# Designing a minibinder against a DUF736 domain-containing protein

The target is a DUF736 domain-containing protein.

Target sequence: MPQIGQFTRETTGFVGRVHTLTLYRELTIVPAEPSDAENAPDYRIHHGADDGPEIGAGWKRTGERAGEYISLLIDDPALPQPIRANLFRDDDGGGAWSLHWTRPVKRGERK

Starting binder: GNSSAENRRRRRLARRIADALFEDDEDEMRELEREYGVDMEEFRELREEFMEENRENYEEIARRLPRLSPEDIRDIMRDDFIAELEEYLAQ

This is the structural model for those sequences.
Amino acid sequence: MPQIGQFTRETTGFVGRVHTLTLYRELTIVPAEPSDAENAPDYRIHHGADDGPEIGAGWKRTGERAGEYISLLIDDPALPQPIRANLFRDDDGGGAWSLHWTRPVKRGERK
Amino acid sequence: GNSSAENRRRRRLARRIADALFEDDEDEMRELEREYGVDMEEFRELREEFMEENRENYEEIARRLPRLSPEDIRDIMRDDFIAELEEYLAQ
Repeated sequence: MPQIGQFTRETTGFVGRVHTLTLYRELTIVPAEPSDAENAPDYRIHHGADDGPEIGAGWKRTGERAGEYISLLIDDPALPQPIRANLFRDDDGGGAWSLHWTRPVKRGERK
Repeated sequence: GNSSAENRRRRRLARRIADALFEDDEDEMRELEREYGVDMEEFRELREEFMEENRENYEEIARRLPRLSPEDIRDIMRDDFIAELEEYLAQ
């Protein structure tokens, strides 16, 4: 069950929900301020409306043939660990997007 | 050490390691071992574990989003692994 959310593309980003066993939250994803820092996020993620608490960030990824998807990191003190997920376009119209969880590697220690 | 400059260097190293592994670039692997003193077998094993943990996820994504080519899926896997590797390198 890799899908953990459903979003709609809006003029200012995305609005939708994350739904897991223990997490049921409405989120708003808005463009981040432009930055020339390498790997600066392209989006910020807010709980609730766009003036709600910031709980994560997103990065545009583009394949030459695939078009755009958004890599998300949701990182909040209430979470036992950050959630990494990808936001993919579901339809040809570009309005419906699905959020898919990326499982972490269980072993985390560096040799 | 979590300064912005240190994070950028770590991200760039993670990207080089991942590219070398996904492209099976033996020359780049040797260069990374020489330049950074790292063990590329360690990262190969980490990539194998990452891909096994997520194999069913990528198979479902491919099934549900048929507009994504196999090359698209591989690029997604690489980017996901870069993030995992960046975290690993930060320890």

All structures here are computed, and so is every verdict on whether a change helps, harms or preserves binding; nothing is measured.

## Trial 1: R11→Y + E87→D

The starting binder is our first template, the best design so far. In its first helix, R11 touches target N39 and lies near the similarly charged target R61. In helix 4, E87 forms a salt bridge with target R84.

The pair is predicted to strengthen binding and becomes the template. The tyrosine rests against target E38 and N39, while the shorter aspartate keeps the salt bridge. Relief of charge repulsion is a plausible reason, although neither change is tested alone.

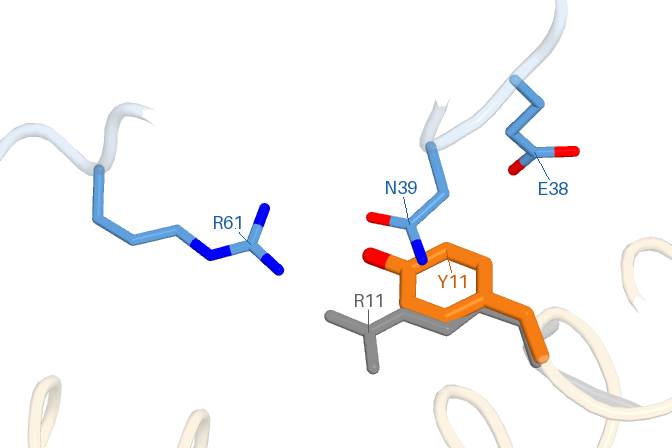
R11→Y beside target E38, N39 and R61, with the old side chain in gray, the new one in orange and target residues in blue. Each close-up shows one of several predicted models, with close polar atoms joined by dashes; the description keeps to bonds found in a majority of the models.

## Trial 2: L65→F + R67→Y

Both positions lie in the binder loop between helices 3 and 4. L65 contacts target F88. R67 hydrogen-bonds to the backbone of target R89, bringing like charges together.

Predicted binding is stronger, and both changes are carried forward. The phenylalanine reaches across target F88, R89, D90 and H100, and the tyrosine preserves the backbone hydrogen bond. Broader packing and the removal of a repulsive charge could each contribute.

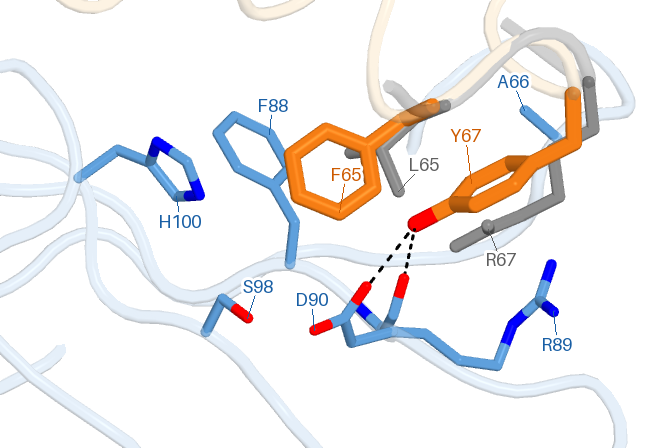
L65→F + R67→Y with target F88, R89, D90 and H100.

## Trial 3: N54→H + D80→L

Binder N54, in helix 3, hydrogen-bonds to the backbone of target R103. D80, in helix 4, hydrogen-bonds to target N86 and touches target T102.

These changes are predicted to destabilize the complex severely, so the template stays. Both hydrogen bonds disappear, the histidine only grazes the target, and the binder shifts, losing helix 3 contacts with target T102 and V105. The original short polar side chains probably help position the helices, though we cannot divide the blame.

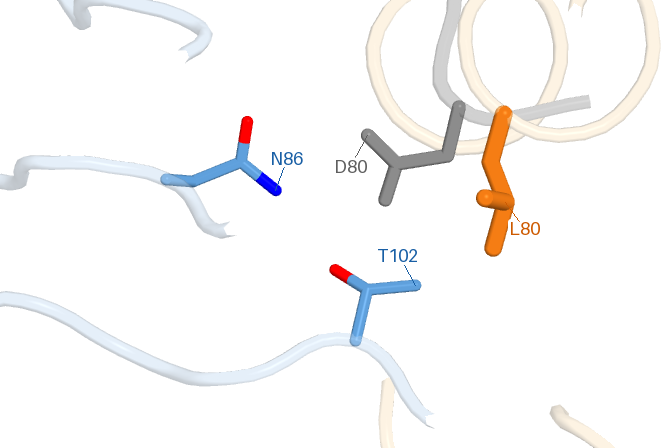
D80→L with target N86 and T102.

## Trial 4: L68→F + D79→N

L68, in the binder loop, leans on target F88. D79, in helix 4, makes a hydrogen bond with target Y69.

This combination is predicted to boost binding and joins the template. The phenylalanine contacts target A66 and Y69 as well as F88, and the asparagine retains the hydrogen bond. Nearby, binder D72 gains contacts with target G63 and the backbone of target R65. The larger ring may fill this aromatic patch better, but removing the charge at position 79 could also matter.

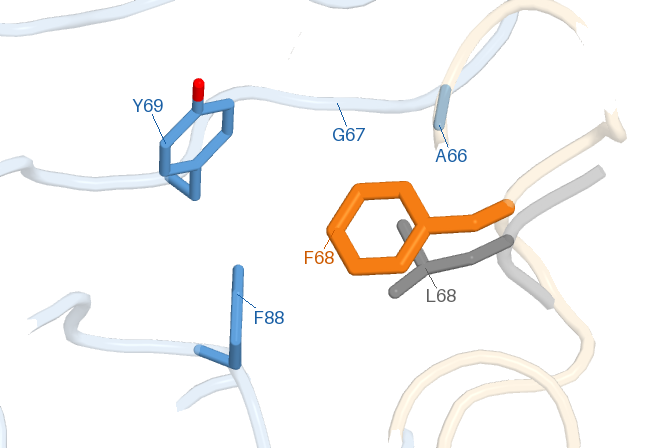
L68→F with target A66, G67, Y69 and F88.

## Trial 5: F50→H + E71→R

In helix 3, binder F50 lies against target T102 and V105. In helix 4, E71 sits beside another acid, target E64.

Predicted binding is essentially unchanged, and neither change is kept. The histidine makes only glancing contacts, and the arginine finds no lasting partner. Lost packing might offset relieved repulsion, or both positions may simply matter little.

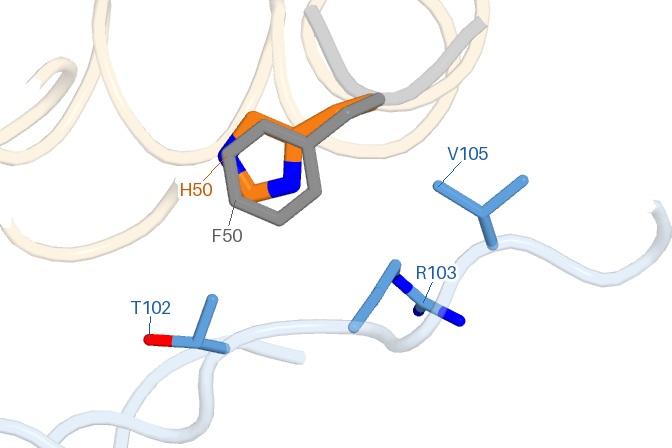
F50→H with target T102, R103 and V105.

## Trial 6: E60→Y + A83→M

Binder E60, in helix 3, touches target M1, while the small A83 in helix 4 meets target R84.

The complex is predicted to be about as stable as before, so the template stands. The tyrosine contacts target P2, and the methionine extends to target L73, but binder F65 loses touch with target R89 and D90. The larger side chains seem to trade contacts without a net benefit.

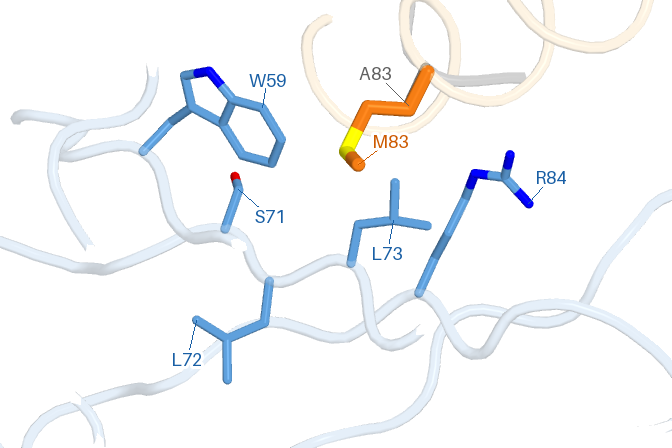
A83→M with target W59, S71, L73 and R84.

## Trial 7: R12→N + Y67→R

R12, in binder helix 1, forms a salt bridge with target E38. Loop residue Y67, here returned to its starting identity, hydrogen-bonds to the backbone of target R89.

Predicted binding holds steady, and the template is retained. The asparagine hydrogen-bonds to target E38, and the arginine keeps the backbone bond despite the neighboring positive charge. Tolerance of this reversal hints that F65 matters more in trial 2, although the accompanying change clouds the comparison.

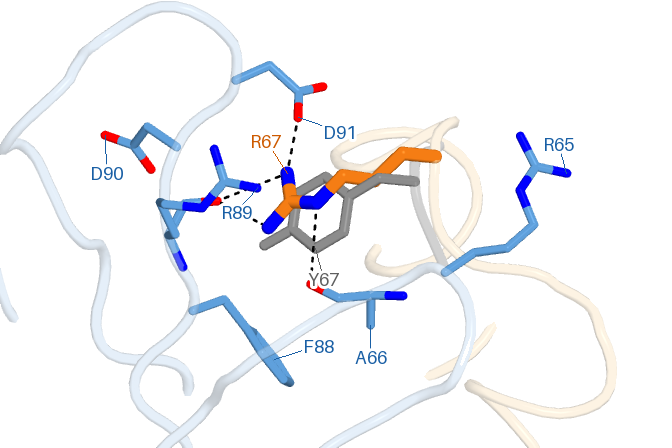
Y67→R with target R65, A66, F88, R89 and D90.

## Trial 8: R15→A + E53→R

Both binder residues form salt bridges: R15 in helix 1 with target E38, and E53 in helix 3 with target K106.

The pair is predicted to leave binding much as it is and is not adopted. The alanine has no steady contact, while the arginine touches target V105 and hydrogen-bonds to the backbone of target P104. These salt bridges may be worth little, as is common where water competes for charged groups, or the new contacts may compensate.

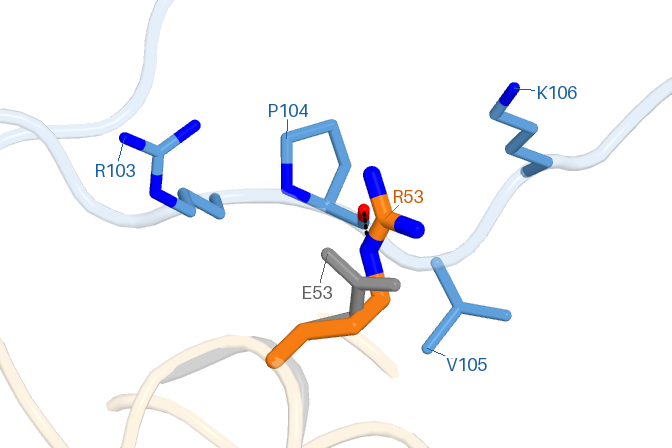
E53→R with target R103, P104, V105 and K106.

## Trial 9: R12→H + A83→Y

In the template, R12 pairs its charge with target E38, and A83 sits against target R84.

Predicted binding is weaker, so both changes are dropped. The histidine hydrogen-bonds to target E38. The tyrosine hydrogen-bonds to target R61 and touches target S71 and R84, while binder N57 loses contact with target P2. These contacts do not clearly explain the decline. Since asparagine at 12 and methionine at 83 are tolerated in other pairs, a rigid ring may fit less well at either site.

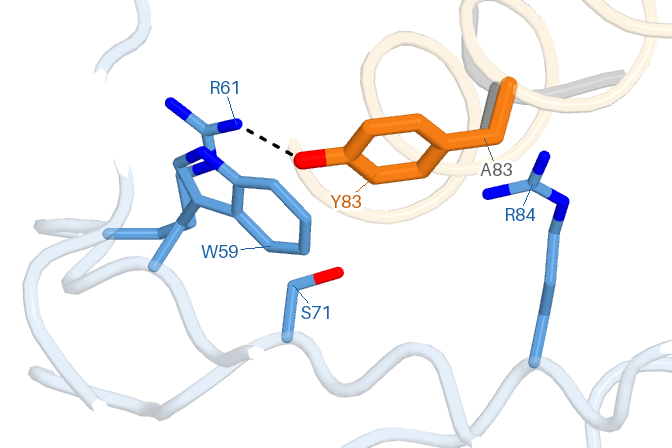
A83→Y with target W59, R61, S71 and R84.

## Trial 10: E71→R + Y88→Q

These residues occupy opposite ends of binder helix 4. E71 neighbors target E64. Y88 lies along target G108, E109 and R110 and hydrogen-bonds to the backbone of target K111.

No appreciable difference in binding is predicted, and the template remains. The arginine merely brushes target E64. The glutamine hydrogen-bonds to target R107, and binder E49 gains a salt bridge with target R110. The target's tail appears able to settle against alternative partners.

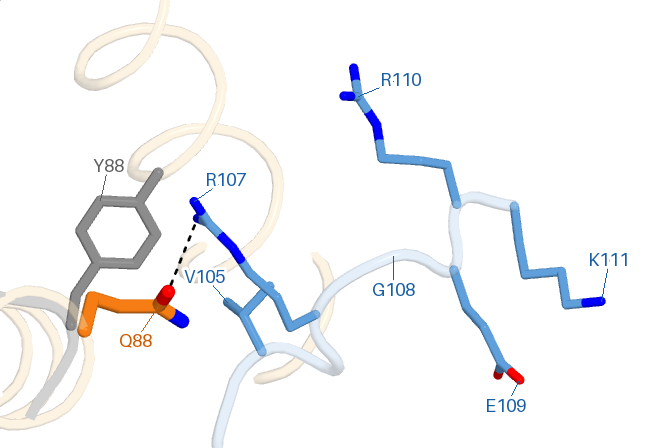
Y88→Q with target V105 and R107 through K111.

## Trial 11: F68→I + D80→H

Binder F68 nestles against target A66, Y69 and F88. Binder D80 provides the hydrogen bond to target N86.

Together, the changes are predicted to diminish binding sharply, and they are discarded. The binder cannot be placed reliably on the target, so new contacts cannot be described. Position 80 is also changed in the large loss of trial 3, which suggests that its aspartate matters. Each trial includes another change, however, and losing the ring at 68 may be costly too.

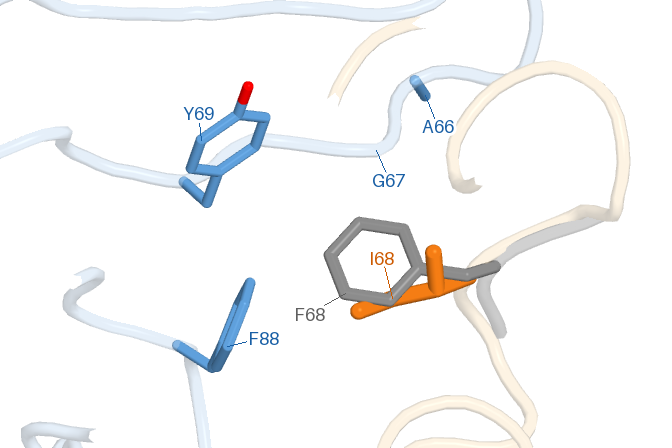
F68→I with target A66, G67, Y69 and F88.

## Trial 12: E42→H + Y88→M

E42, in binder helix 3, only skims target R110 and K111. Binder Y88 runs along the same tail, from target G108 to K111.

Predicted binding stays level, leaving the template in place. The histidine makes faint contact with target K111, as does the methionine with target R107. Binder D72 loses backbone hydrogen bonds, while binder E84 gains a salt bridge with target R107. As in trial 10, rearranged contacts may cover for the missing tyrosine.

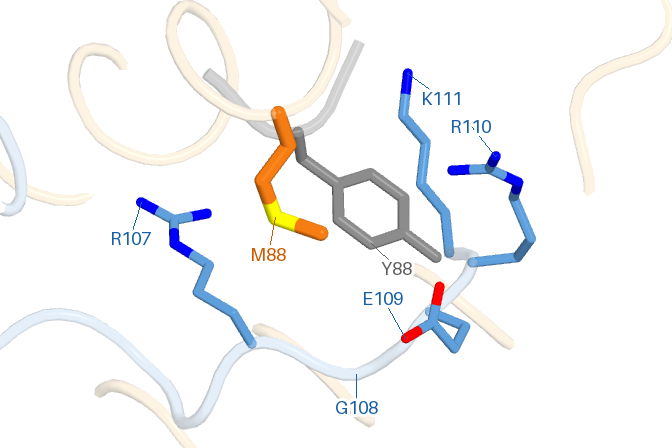
Y88→M with target R107 through K111.

## Trial 13: E53→Q + Y67→T

Binder E53 touches target R103 and pairs with target K106. Binder Y67 rests on target R89 and bonds to its backbone.

The changes are predicted to neither stabilize nor destabilize the complex appreciably, and they are set aside. Both new residues make only marginal contacts, the glutamine along target R103 to K106 and the threonine at target R65. Neither the salt bridge nor the backbone bond therefore seems essential.

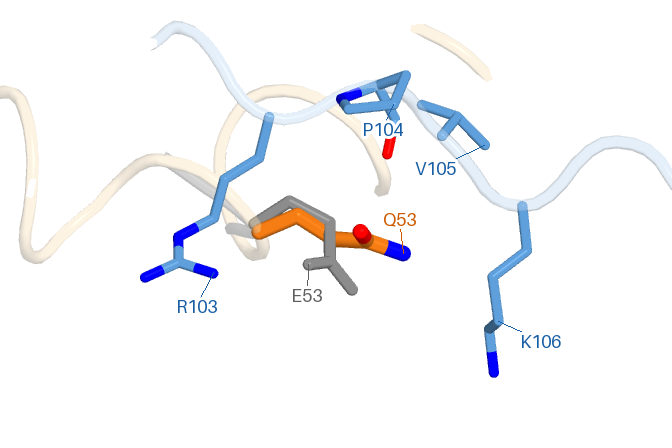
E53→Q with target R103, P104, V105 and K106.

## Trial 14: D72→W + D87→Y

Both aspartates belong to binder helix 4. D72 hydrogen-bonds to the backbone of target E64, R65 and A66, and D87 forms the salt bridge with target R84.

This pair is predicted to weaken binding and is not kept. The tryptophan lies against target T62, G63, A66 and Y69 without the backbone bonds, and the tyrosine scarcely reaches target P82 and R84. The binder loop also loses contacts with target R89 and D90. Aromatic bulk apparently substitutes poorly for a compact acid at one or both sites.

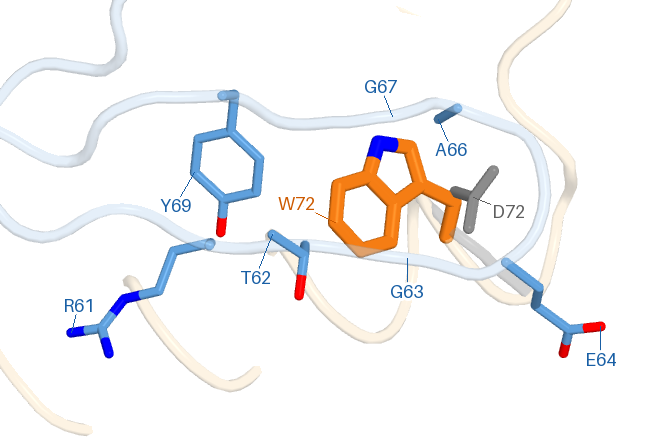
D72→W with target T62, G63, E64, A66 and Y69.

## Trial 15: R64→I + F65→N

R64, at the end of binder helix 3, touches target M1 and H100, hydrogen-bonds to target Q3 and forms a salt bridge with target D90. Its neighbor F65 covers target F88, R89, D90 and H100.

Weaker binding is predicted, and the template is unchanged. The isoleucine holds no steady contact, the asparagine just grazes target R89, and binder Y67 loses its hold on that residue. Stripping this patch of both polar and aromatic contacts probably explains the loss.

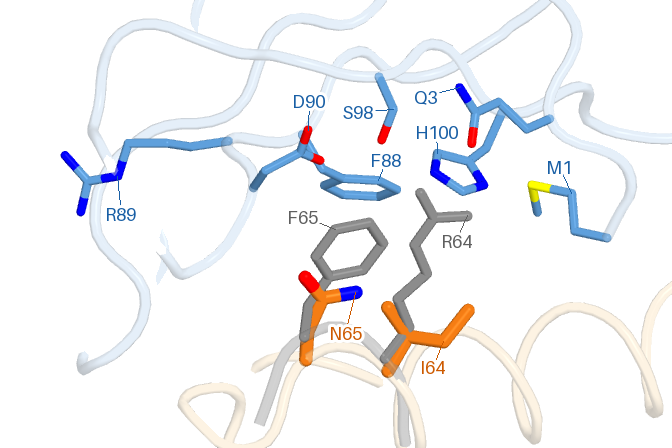
R64→I + F65→N with target M1, Q3, F88, R89, D90 and H100.

## Trial 16: I61→F + N79→E

Binder I61, in helix 3, presses against target F88. N79, in helix 4, hydrogen-bonds to target Y69.

The combination is predicted to destabilize the complex greatly and is rejected. The phenylalanine touches target M1 and F88, and the glutamate exchanges the hydrogen bond for a salt bridge with target R61. Meanwhile, binder F65 and Y67 lose packing against target R89. The ring may crowd the neighboring loop, or the longer acid may suit its site poorly; this trial cannot tell us which.

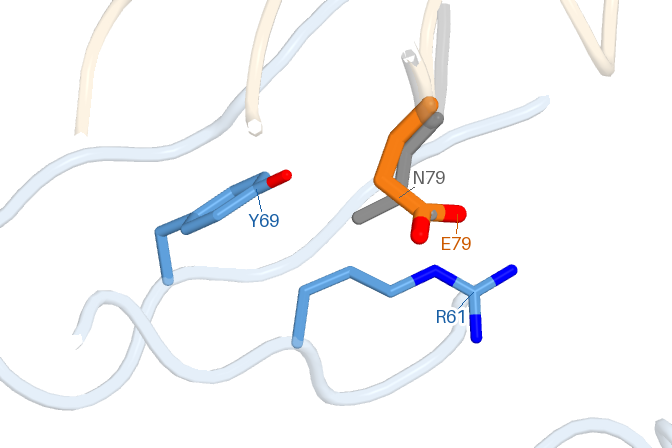
N79→E with target R61 and Y69.

## The resulting design and what the target wants

The best design is the template from trial 4, carrying R11→Y + L65→F + R67→Y + L68→F + D79→N + E87→D. Its predicted binding is far stronger than that of the starting binder, and its interface is modelled with confidence.

Final binder: GNSSAENRRRYRLARRIADALFEDDEDEMRELEREYGVDMEEFRELREEFMEENRENYEEIARRFPYFSPEDIRDIMRNDFIAELEDYLAQ

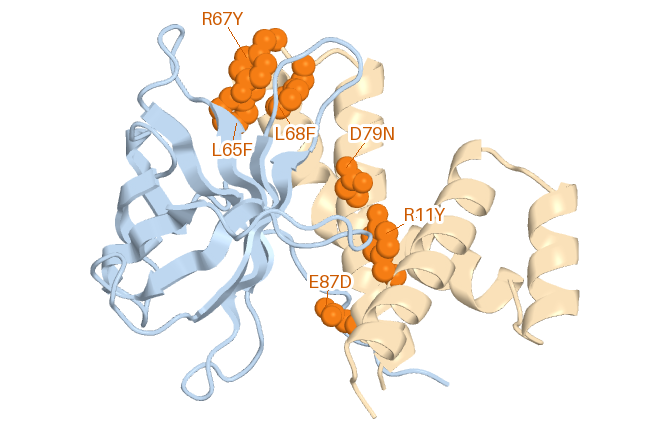
The whole final complex, with the target in pale blue, the binder in pale orange and side chains that differ from the start as orange spheres.

The predictions favor a hydrophobic cluster around target F88 and Y69, built from phenylalanines at binder positions 65 and 68 and isoleucines at 61 and 76. Around it, they favor short polar side chains: binder N54 for the backbone of target R103, D72 for the backbone of target E64 to A66, N79 for target Y69, and D80 for target N86. They also favor arginine at binder position 64 facing target D90, an acid at 87 facing target R84, and perhaps an uncharged residue at 11. Because changes come in pairs, these individual assignments remain inferences.

Binder positions 15, 42, 50, 53, 60, 67, 71 and 88 appear tolerant of the replacements tried. The predictions disfavor combinations that strip the loop of its phenylalanines, put rings at 61 or 83, or exchange short hydrogen-bonding residues for bulkier ones, even when new contacts appear.